The starting design was a 64-residue minibinder whose two helices lay against a largely helical surface of the target, a STAS/SEC14 domain-containing protein from Bacteroidia.

Target sequence: MKFKYKISPDLKLINEYYYGYFKWNDLINNTLSTRENSLFDETYNVIADFTQAKVILNIKDLDDYIEEYQKYSLIANKCAIIVSESYDTSMAMLFEIQVRIQNAKVFHSHEEACEWLEIDPVLITKE

Starting design: DLEEIRQEIVSLGEVLRDLKEEYDNTSESDKEKREEILEQIKSASKQLREAFEIEEELIKEAEQ

Modelled complex:
Amino acid sequence: MKFKYKISPDLKLINEYYYGYFKWNDLINNTLSTRENSLFDETYNVIADFTQAKVILNIKDLDDYIEEYQKYSLIANKCAIIVSESYDTSMAMLFEIQVRIQNAKVFHSHEEACEWLEIDPVLITKE
Amino acid sequence: DLEEIRQEIVSLGEVLRDLKEEYDNTSESDKEKREEILEQIKSASKQLREAFEIEEELIKEAEQ
């Protein structure tokens, strides 16, 4: 598994890229690691790109993930979740619904996510 | 069977995505419509969670 991220203050954006297989604890640890960056700002929007990843969760893991997510105040101002497979969409939608007040939304492309976040997709590094 | 429940999981996820978009596109002043959509979201979410639980049980049975 591999996690990369880029913080762009001029876009008020944190771009996260996930590669390979991830478990619930991996997601939390990766998100927490971005907070150590000197450019981190909790008011920035997030694009979480899972198109190259597979997250191994069941319903119990989802509930635990949401509880930990809220405990650490990991909910961004707006969080665009990008997935490529229909099965992954279903799990991501349950997450979005339960954290909906924190403006999470699921997309199938960076272009759609950028439109929602009102940023020019040309300015985003593709991975 | 396992394939049937996985197809239901996919279908329910699509339903939830459509409902969430409809909710987001409904004016906050139309409180009755928003409440109706929220109830549909709650119902579909419950069904999707149940489908994931059924899938988990079927996977365990197949591994016996």

All structures and binding effects described here were predicted by computation, not measured.

From the binder's first helix, Ile9 and Val10 met target Ser86, Tyr87 and Ser90, while Leu16, Arg17 and Lys20 gathered around target Met93. From the second, Leu48, Arg49 and Phe52 covered target Leu94. Salt bridges joined binder Lys20 to target Glu96 and binder Arg49 to target Asp63. Each step altered the parent sequence, meaning the best design so far, and was compared with it.

## Step 1: Asp24→Lys and Arg49→Tyr

Asp24, in the first helix, grazed target Lys105, while Arg49 lay against target Ile59 and Leu94 and paired with Asp63. The variant ranked lower and could not be placed reliably on the target. Losing the salt bridge was a plausible cause, although the two substitutions were not separated.

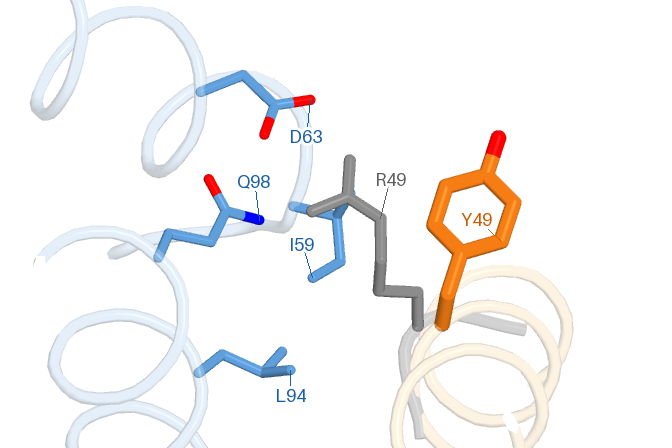
Arg49→Tyr overlaid on the earlier pose, with the old side chain gray, the new one orange, and target Ile59, Asp63, Leu94 and Gln98 blue. In every panel, a dashed line is a polar contact in that particular model; the description keeps to bonds found in a majority of the models.

## Step 2: Arg49→Asn and Glu55→Ser

This step shortened two side chains of the second helix: Arg49, the partner of target Asp63, and Glu55, which hydrogen-bonded to target Tyr87. It came out behind in the prediction. The binding mode was uncertain, but the shorter residues probably could not reach those partners.

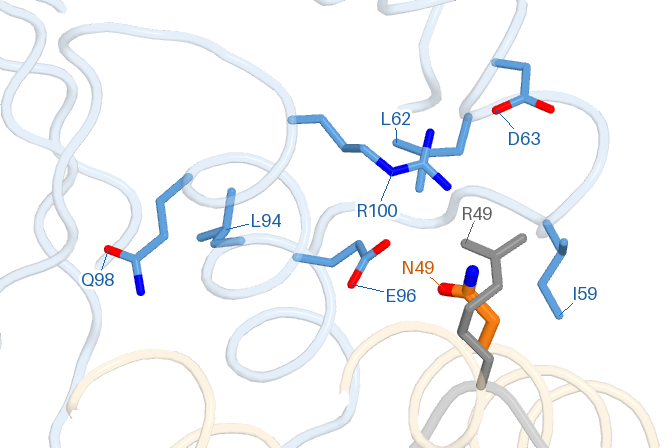
Arg49→Asn near target Ile59, Asp63, Leu94 and Gln98.

## Step 3: Leu16→Lys and Arg49→Ile

Leu16 rested on target Met93 and Ile97, and Arg49 bridged to target Asp63. Replacing both lowered the ranking and left no dependable pose. A charge on a hydrophobic patch, the missing salt bridge, or both may have been responsible.

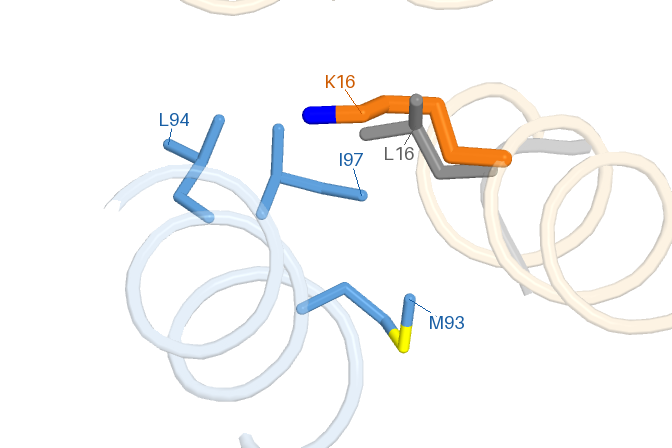
Leu16→Lys overlaid on the earlier pose, beside target Met93, Leu94 and Ile97.

## Step 4: Arg6→Glu

Arg6, early in the first helix, only brushed target Tyr87. Reversing its charge left the ranking about level, and the parent sequence was kept. The position seemed to contribute little, though the variant's placement was uncertain.

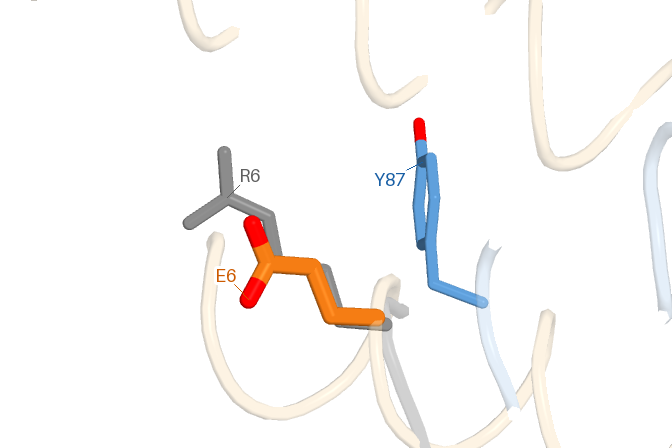
Arg6→Glu beside target Tyr87.

## Step 5: Arg6→His and Glu53→Lys

Arg6 and the second helix's Glu53 made glancing contact with target Tyr87 and Ile59, respectively. The variant roughly tied with the parent sequence and was not adopted. His6 settled against target Tyr87 and Lys53 against target Ile59, suggesting that closer contact at these margins was worth little.

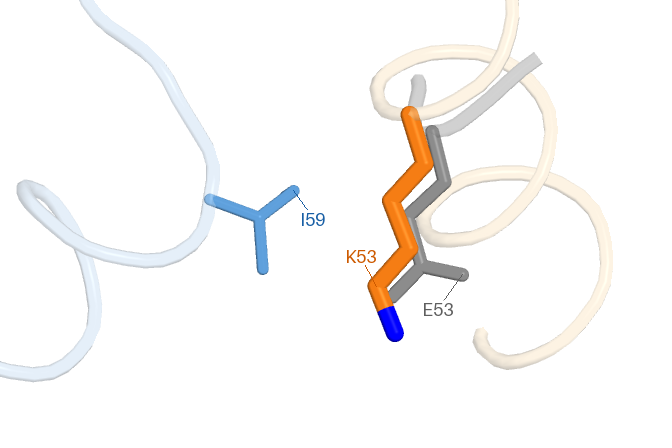
Glu53→Lys beside target Ile59.

## Step 6: Gly13→Tyr and Phe52→Trp

Gly13, in the first helix, lightly touched target Ser90 and Met93, whereas Phe52 nestled among target Ile59, Tyr87, Ser90, Met91 and Leu94. With both enlarged, the design came out behind in the prediction. No reliable pose emerged, perhaps because one or both rings were too bulky for the space between binder and target.

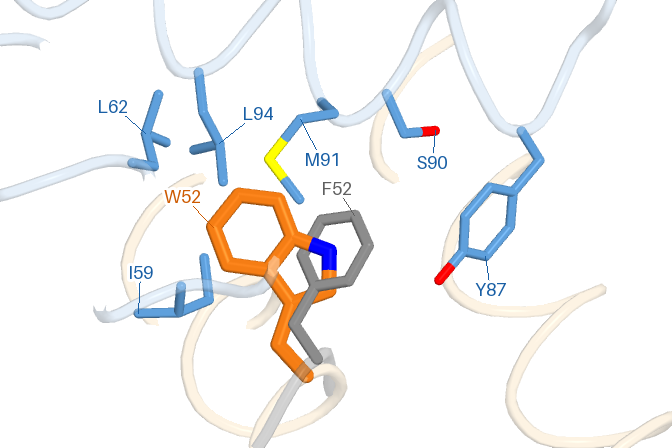
Phe52→Trp overlaid on the earlier pose, among target Ile59, Tyr87, Ser90, Met91 and Leu94.

## Step 7: Glu21→Arg

Glu21, in the first helix, had no persistent contact with the target. The arginine variant ranked higher and became the parent sequence. Arg21 found no stable partner either, so direct contacts did not explain the gain.

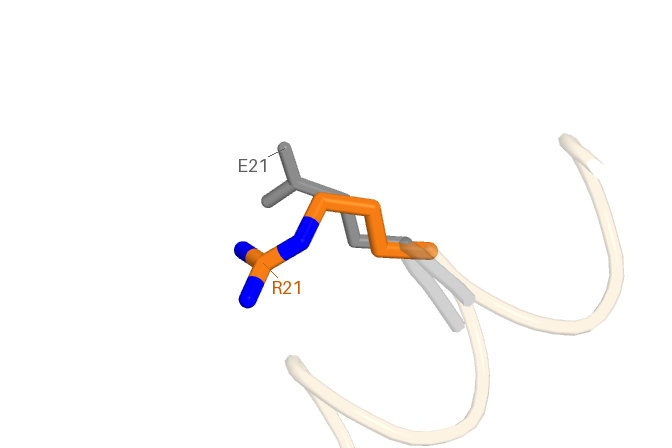
Glu21→Arg, with no target residue near enough to be drawn.

## Step 8: Val10→Ser and Lys60→Glu

In the new parent sequence, Val10 sat against target Ser86 and Tyr87, while binder Lys60 had no regular partner on the target. The pair ranked lower, with no well-defined placement. Exchanging valine's nonpolar surface for a small hydroxyl side chain seemed the likelier cause.

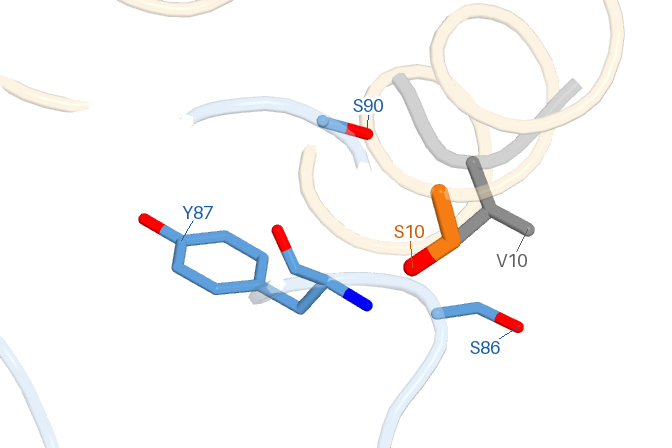
Val10→Ser near target Ser86, Tyr87 and Ser90.

## Step 9: Ile9→His

Ile9 leaned on target Tyr87 and formed a backbone hydrogen bond with target Ser90. This single substitution fell far behind in the prediction, and the binder could no longer be positioned with confidence. The flat, polar imidazole was presumably a poor replacement for an aliphatic group against the tyrosine ring.

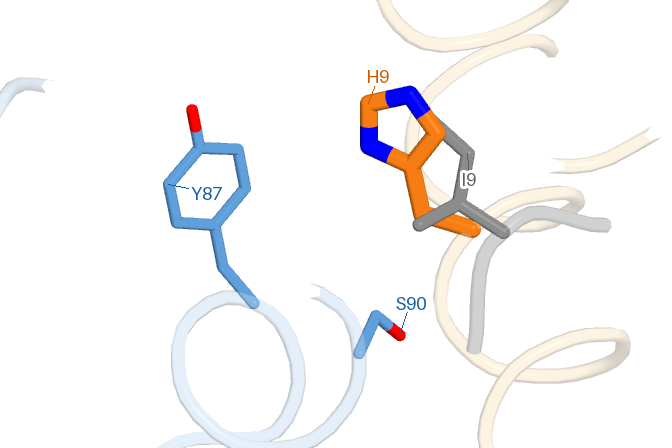
Ile9→His beside target Tyr87 and Ser90.

## Step 10: Glu14→Asp and Glu36→Ser

Glu14, in the first helix, skimmed target Thr89 and His108; Glu36, in the second, made no lasting contact. The ranking hardly moved, and the parent sequence stood. Neither new residue engaged the target, consistent with both positions being peripheral.

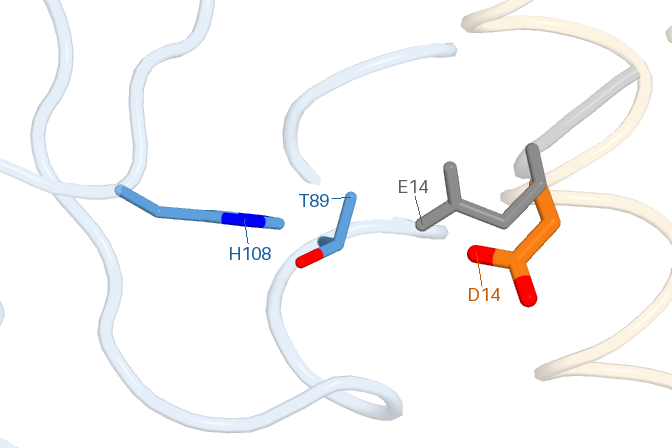
Glu14→Asp near target Thr89 and His108.

## Step 11: Leu16→Ala and Phe52→Trp

Leu16 covered target Met93 and Ile97, and Phe52 occupied the site around target Ile59, Met91 and Leu94. Their joint replacement ranked far lower and gave no trustworthy pose. Alanine probably removed hydrophobic contact from one helix while tryptophan crowded the other, though their shares of the loss were unknown.

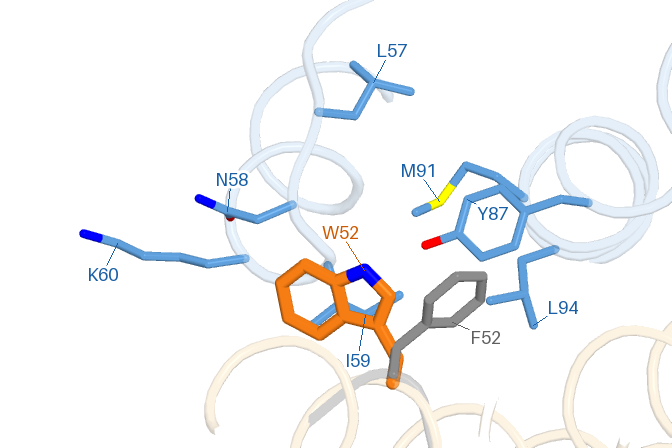
Phe52→Trp overlaid on the earlier pose, near target Ile59, Tyr87, Met91 and Leu94.

## Step 12: Arg17→Phe and Lys42→Asp

Arg17 lay along target Met93, while Lys42, in the second helix, had no consistent target contact. The variant came out ahead in the prediction, and both substitutions were carried forward. Phe17 reached target Val106 and His108 as well as Met93, and Asp42 remained unengaged. Binder Arg21 now hydrogen-bonded to the backbone of target Val106, despite approaching the like charge of target Lys105. The ring's broader packing and this new bond plausibly accounted for the gain.

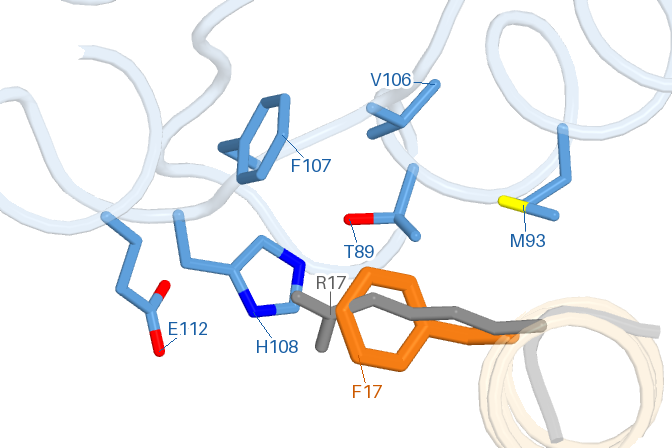
Arg17→Phe among target Thr89, Met93, Val106, Phe107 and His108.

## Step 13: Val10→Thr and Phe17→Met

Val10 contacted target Ser86 and Tyr87, and Phe17 spanned target Met93, Val106 and His108. Changing both produced a lower-ranked design. Thr10 lost touch with target Tyr87; Met17 kept the ring's partners, but binder Arg21 lost its backbone hydrogen bond. Either loss could have mattered.

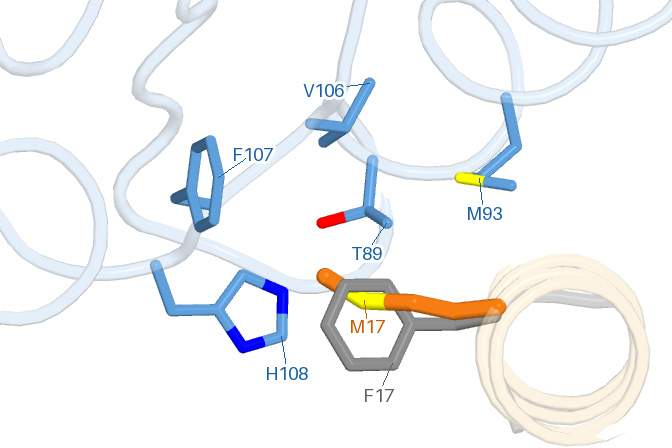
Phe17→Met near target Met93, Val106 and His108.

## Step 14: Ser45→Val and Phe52→Tyr

In the second helix, Ser45 scarcely reached target Leu94 and Ile97, while Phe52 touched target Ile59, Tyr87, Ser90, Met91 and Leu94. This combination ranked higher and replaced the parent sequence. Val45 made fuller contact with target Leu94 and Ile97. Tyr52 retained target Ile59, Met91 and Leu94 and hydrogen-bonded to the Met91 backbone. Better hydrophobic coverage, the anchored hydroxyl, or both may have helped.

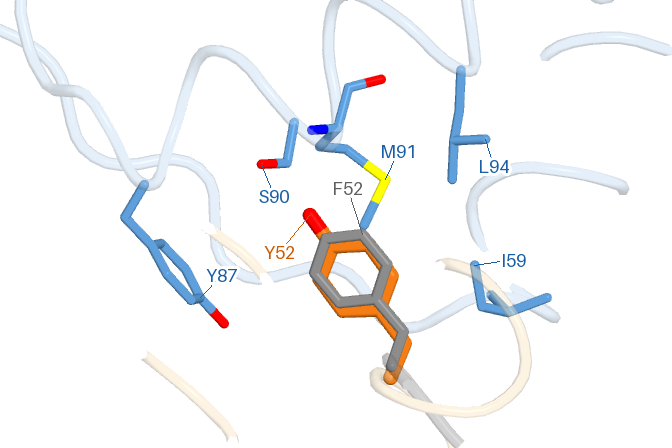
Phe52→Tyr among target Ile59, Tyr87, Ser90, Met91 and Leu94.

## Step 15: Tyr52→Asp

Tyr52 held its ring against target Ile59, Met91 and Leu94. Aspartate put the design far behind in the prediction. Asp52 instead met target Asn58 and Ile59, hydrogen-bonding to the latter's backbone, while binder Val45 lost target Ile97 and binder Arg49 lost target Leu94. A short, charged side chain apparently could not fill this nonpolar site, and neighboring packing loosened as well.

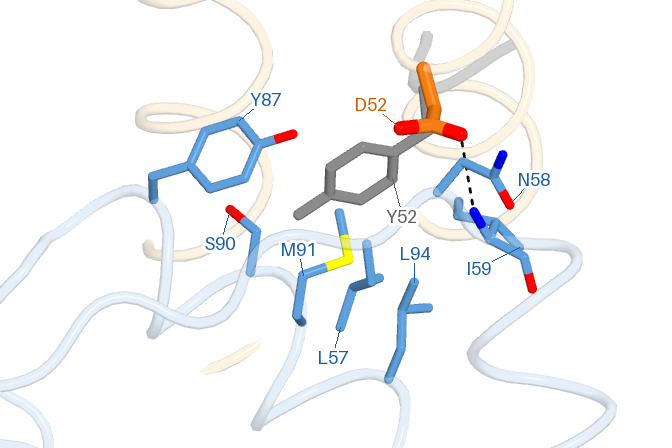
Tyr52→Asp near target Asn58, Ile59, Met91 and Leu94.

## Step 16: Ile9→Leu and Phe17→Tyr

Ile9 engaged target Tyr87 and Ser90, and Phe17 covered target Met93, Val106 and His108. The variant ranked below the parent sequence. Both new residues preserved those contacts, Tyr17 added target Thr89, and binder Tyr52 added target Ser90, although binder Arg21 no longer rested on target Lys105. These changes offered no clear explanation.

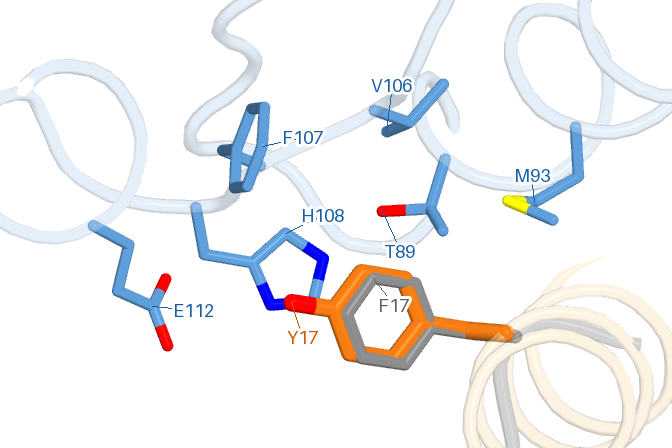
Phe17→Tyr near target Thr89, Met93, Val106 and His108.

## Step 17: Asp1→Gly and Leu38→Gln

Neither Asp1, at the binder's amino terminus, nor Leu38, in its second helix, touched the target consistently. The pair came out ahead in the prediction and was retained. The new residues also stayed out of the interface, so any benefit was presumably indirect.

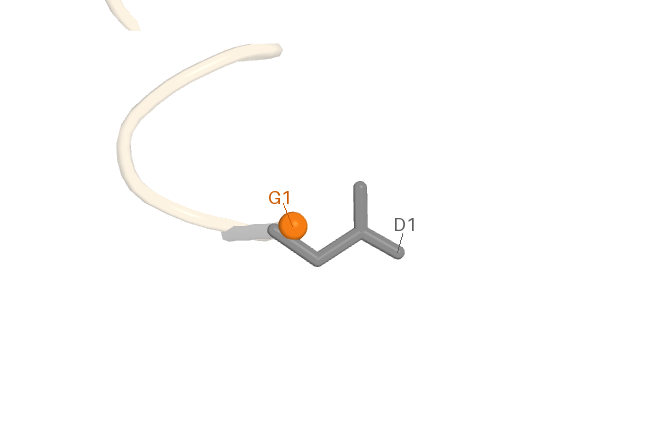
Asp1→Gly, with no target residue close enough to show.

## Step 18: Glu53→Lys

Glu53 lay just within reach of target Ile59. With lysine there, the ranking was essentially unchanged, and the parent sequence remained. Lys53 formed no lasting contact, again suggesting that charge at this position mattered little.

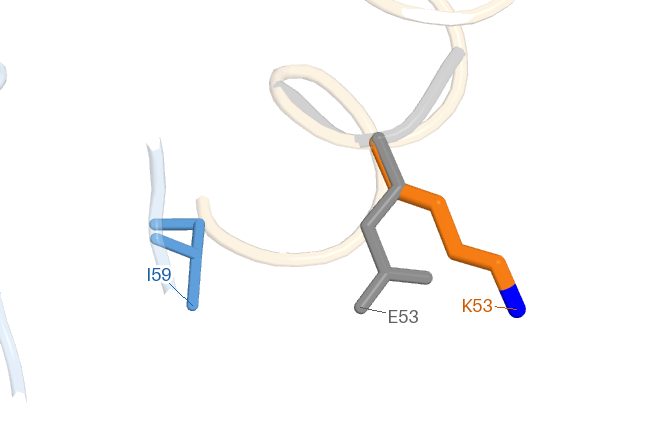
Glu53→Lys near target Ile59.

## The resulting design

The best design was that of step 17, which ranked far higher than the start and had a confidently predicted interface. It carried Asp1→Gly, Arg17→Phe, Glu21→Arg, Leu38→Gln, Lys42→Asp, Ser45→Val and Phe52→Tyr.

Final sequence: GLEEIRQEIVSLGEVLFDLKREYDNTSESDKEKREEIQEQIDSAVKQLREAYEIEEELIKEAEQ

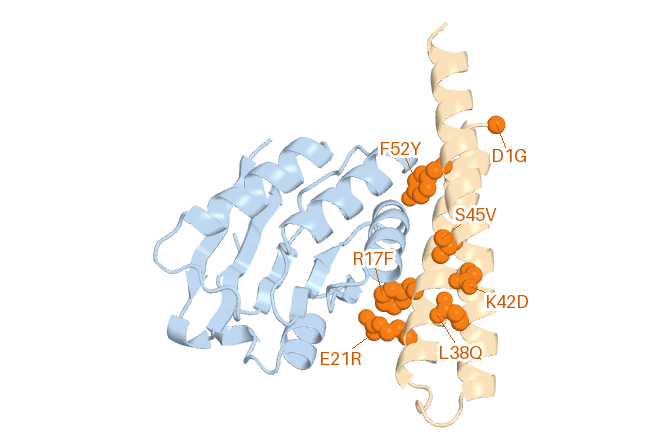
The final complex, with the target pale blue, the binder pale orange, and side chains that differ from the start as orange spheres.

## What the predictions favored

The predictions favored a closely fitted hydrophobic face across both helices. Aliphatic side chains suited binder positions 9 and 10, against target Tyr87 and Ser86, and positions 16, 41, 45 and 48, over target Met93, Leu94 and Ile97, although Ile41 and Leu48 were never varied. The best designs placed phenylalanine at position 17, between target Met93, Val106 and His108, and tyrosine at position 52, where it combined nonpolar packing with a hydrogen bond to the target's Met91 backbone.

Long polar side chains bordered this face: binder Lys20 and Arg49 paired with target Glu96 and Asp63, while binder Glu55 and Arg21 hydrogen-bonded to target Tyr87 and the Val106 backbone. Arginine at position 21 was the only gain isolated by a single substitution, and that gain preceded its hydrogen bond.

The clearest things to avoid were histidine at position 9 and aspartate at position 52, each a large predicted loss on its own. On the weaker evidence of paired substitutions, the predictions also disfavored replacing Arg49, shrinking or charging Leu16, making Val10 polar, and enlarging position 52 to tryptophan.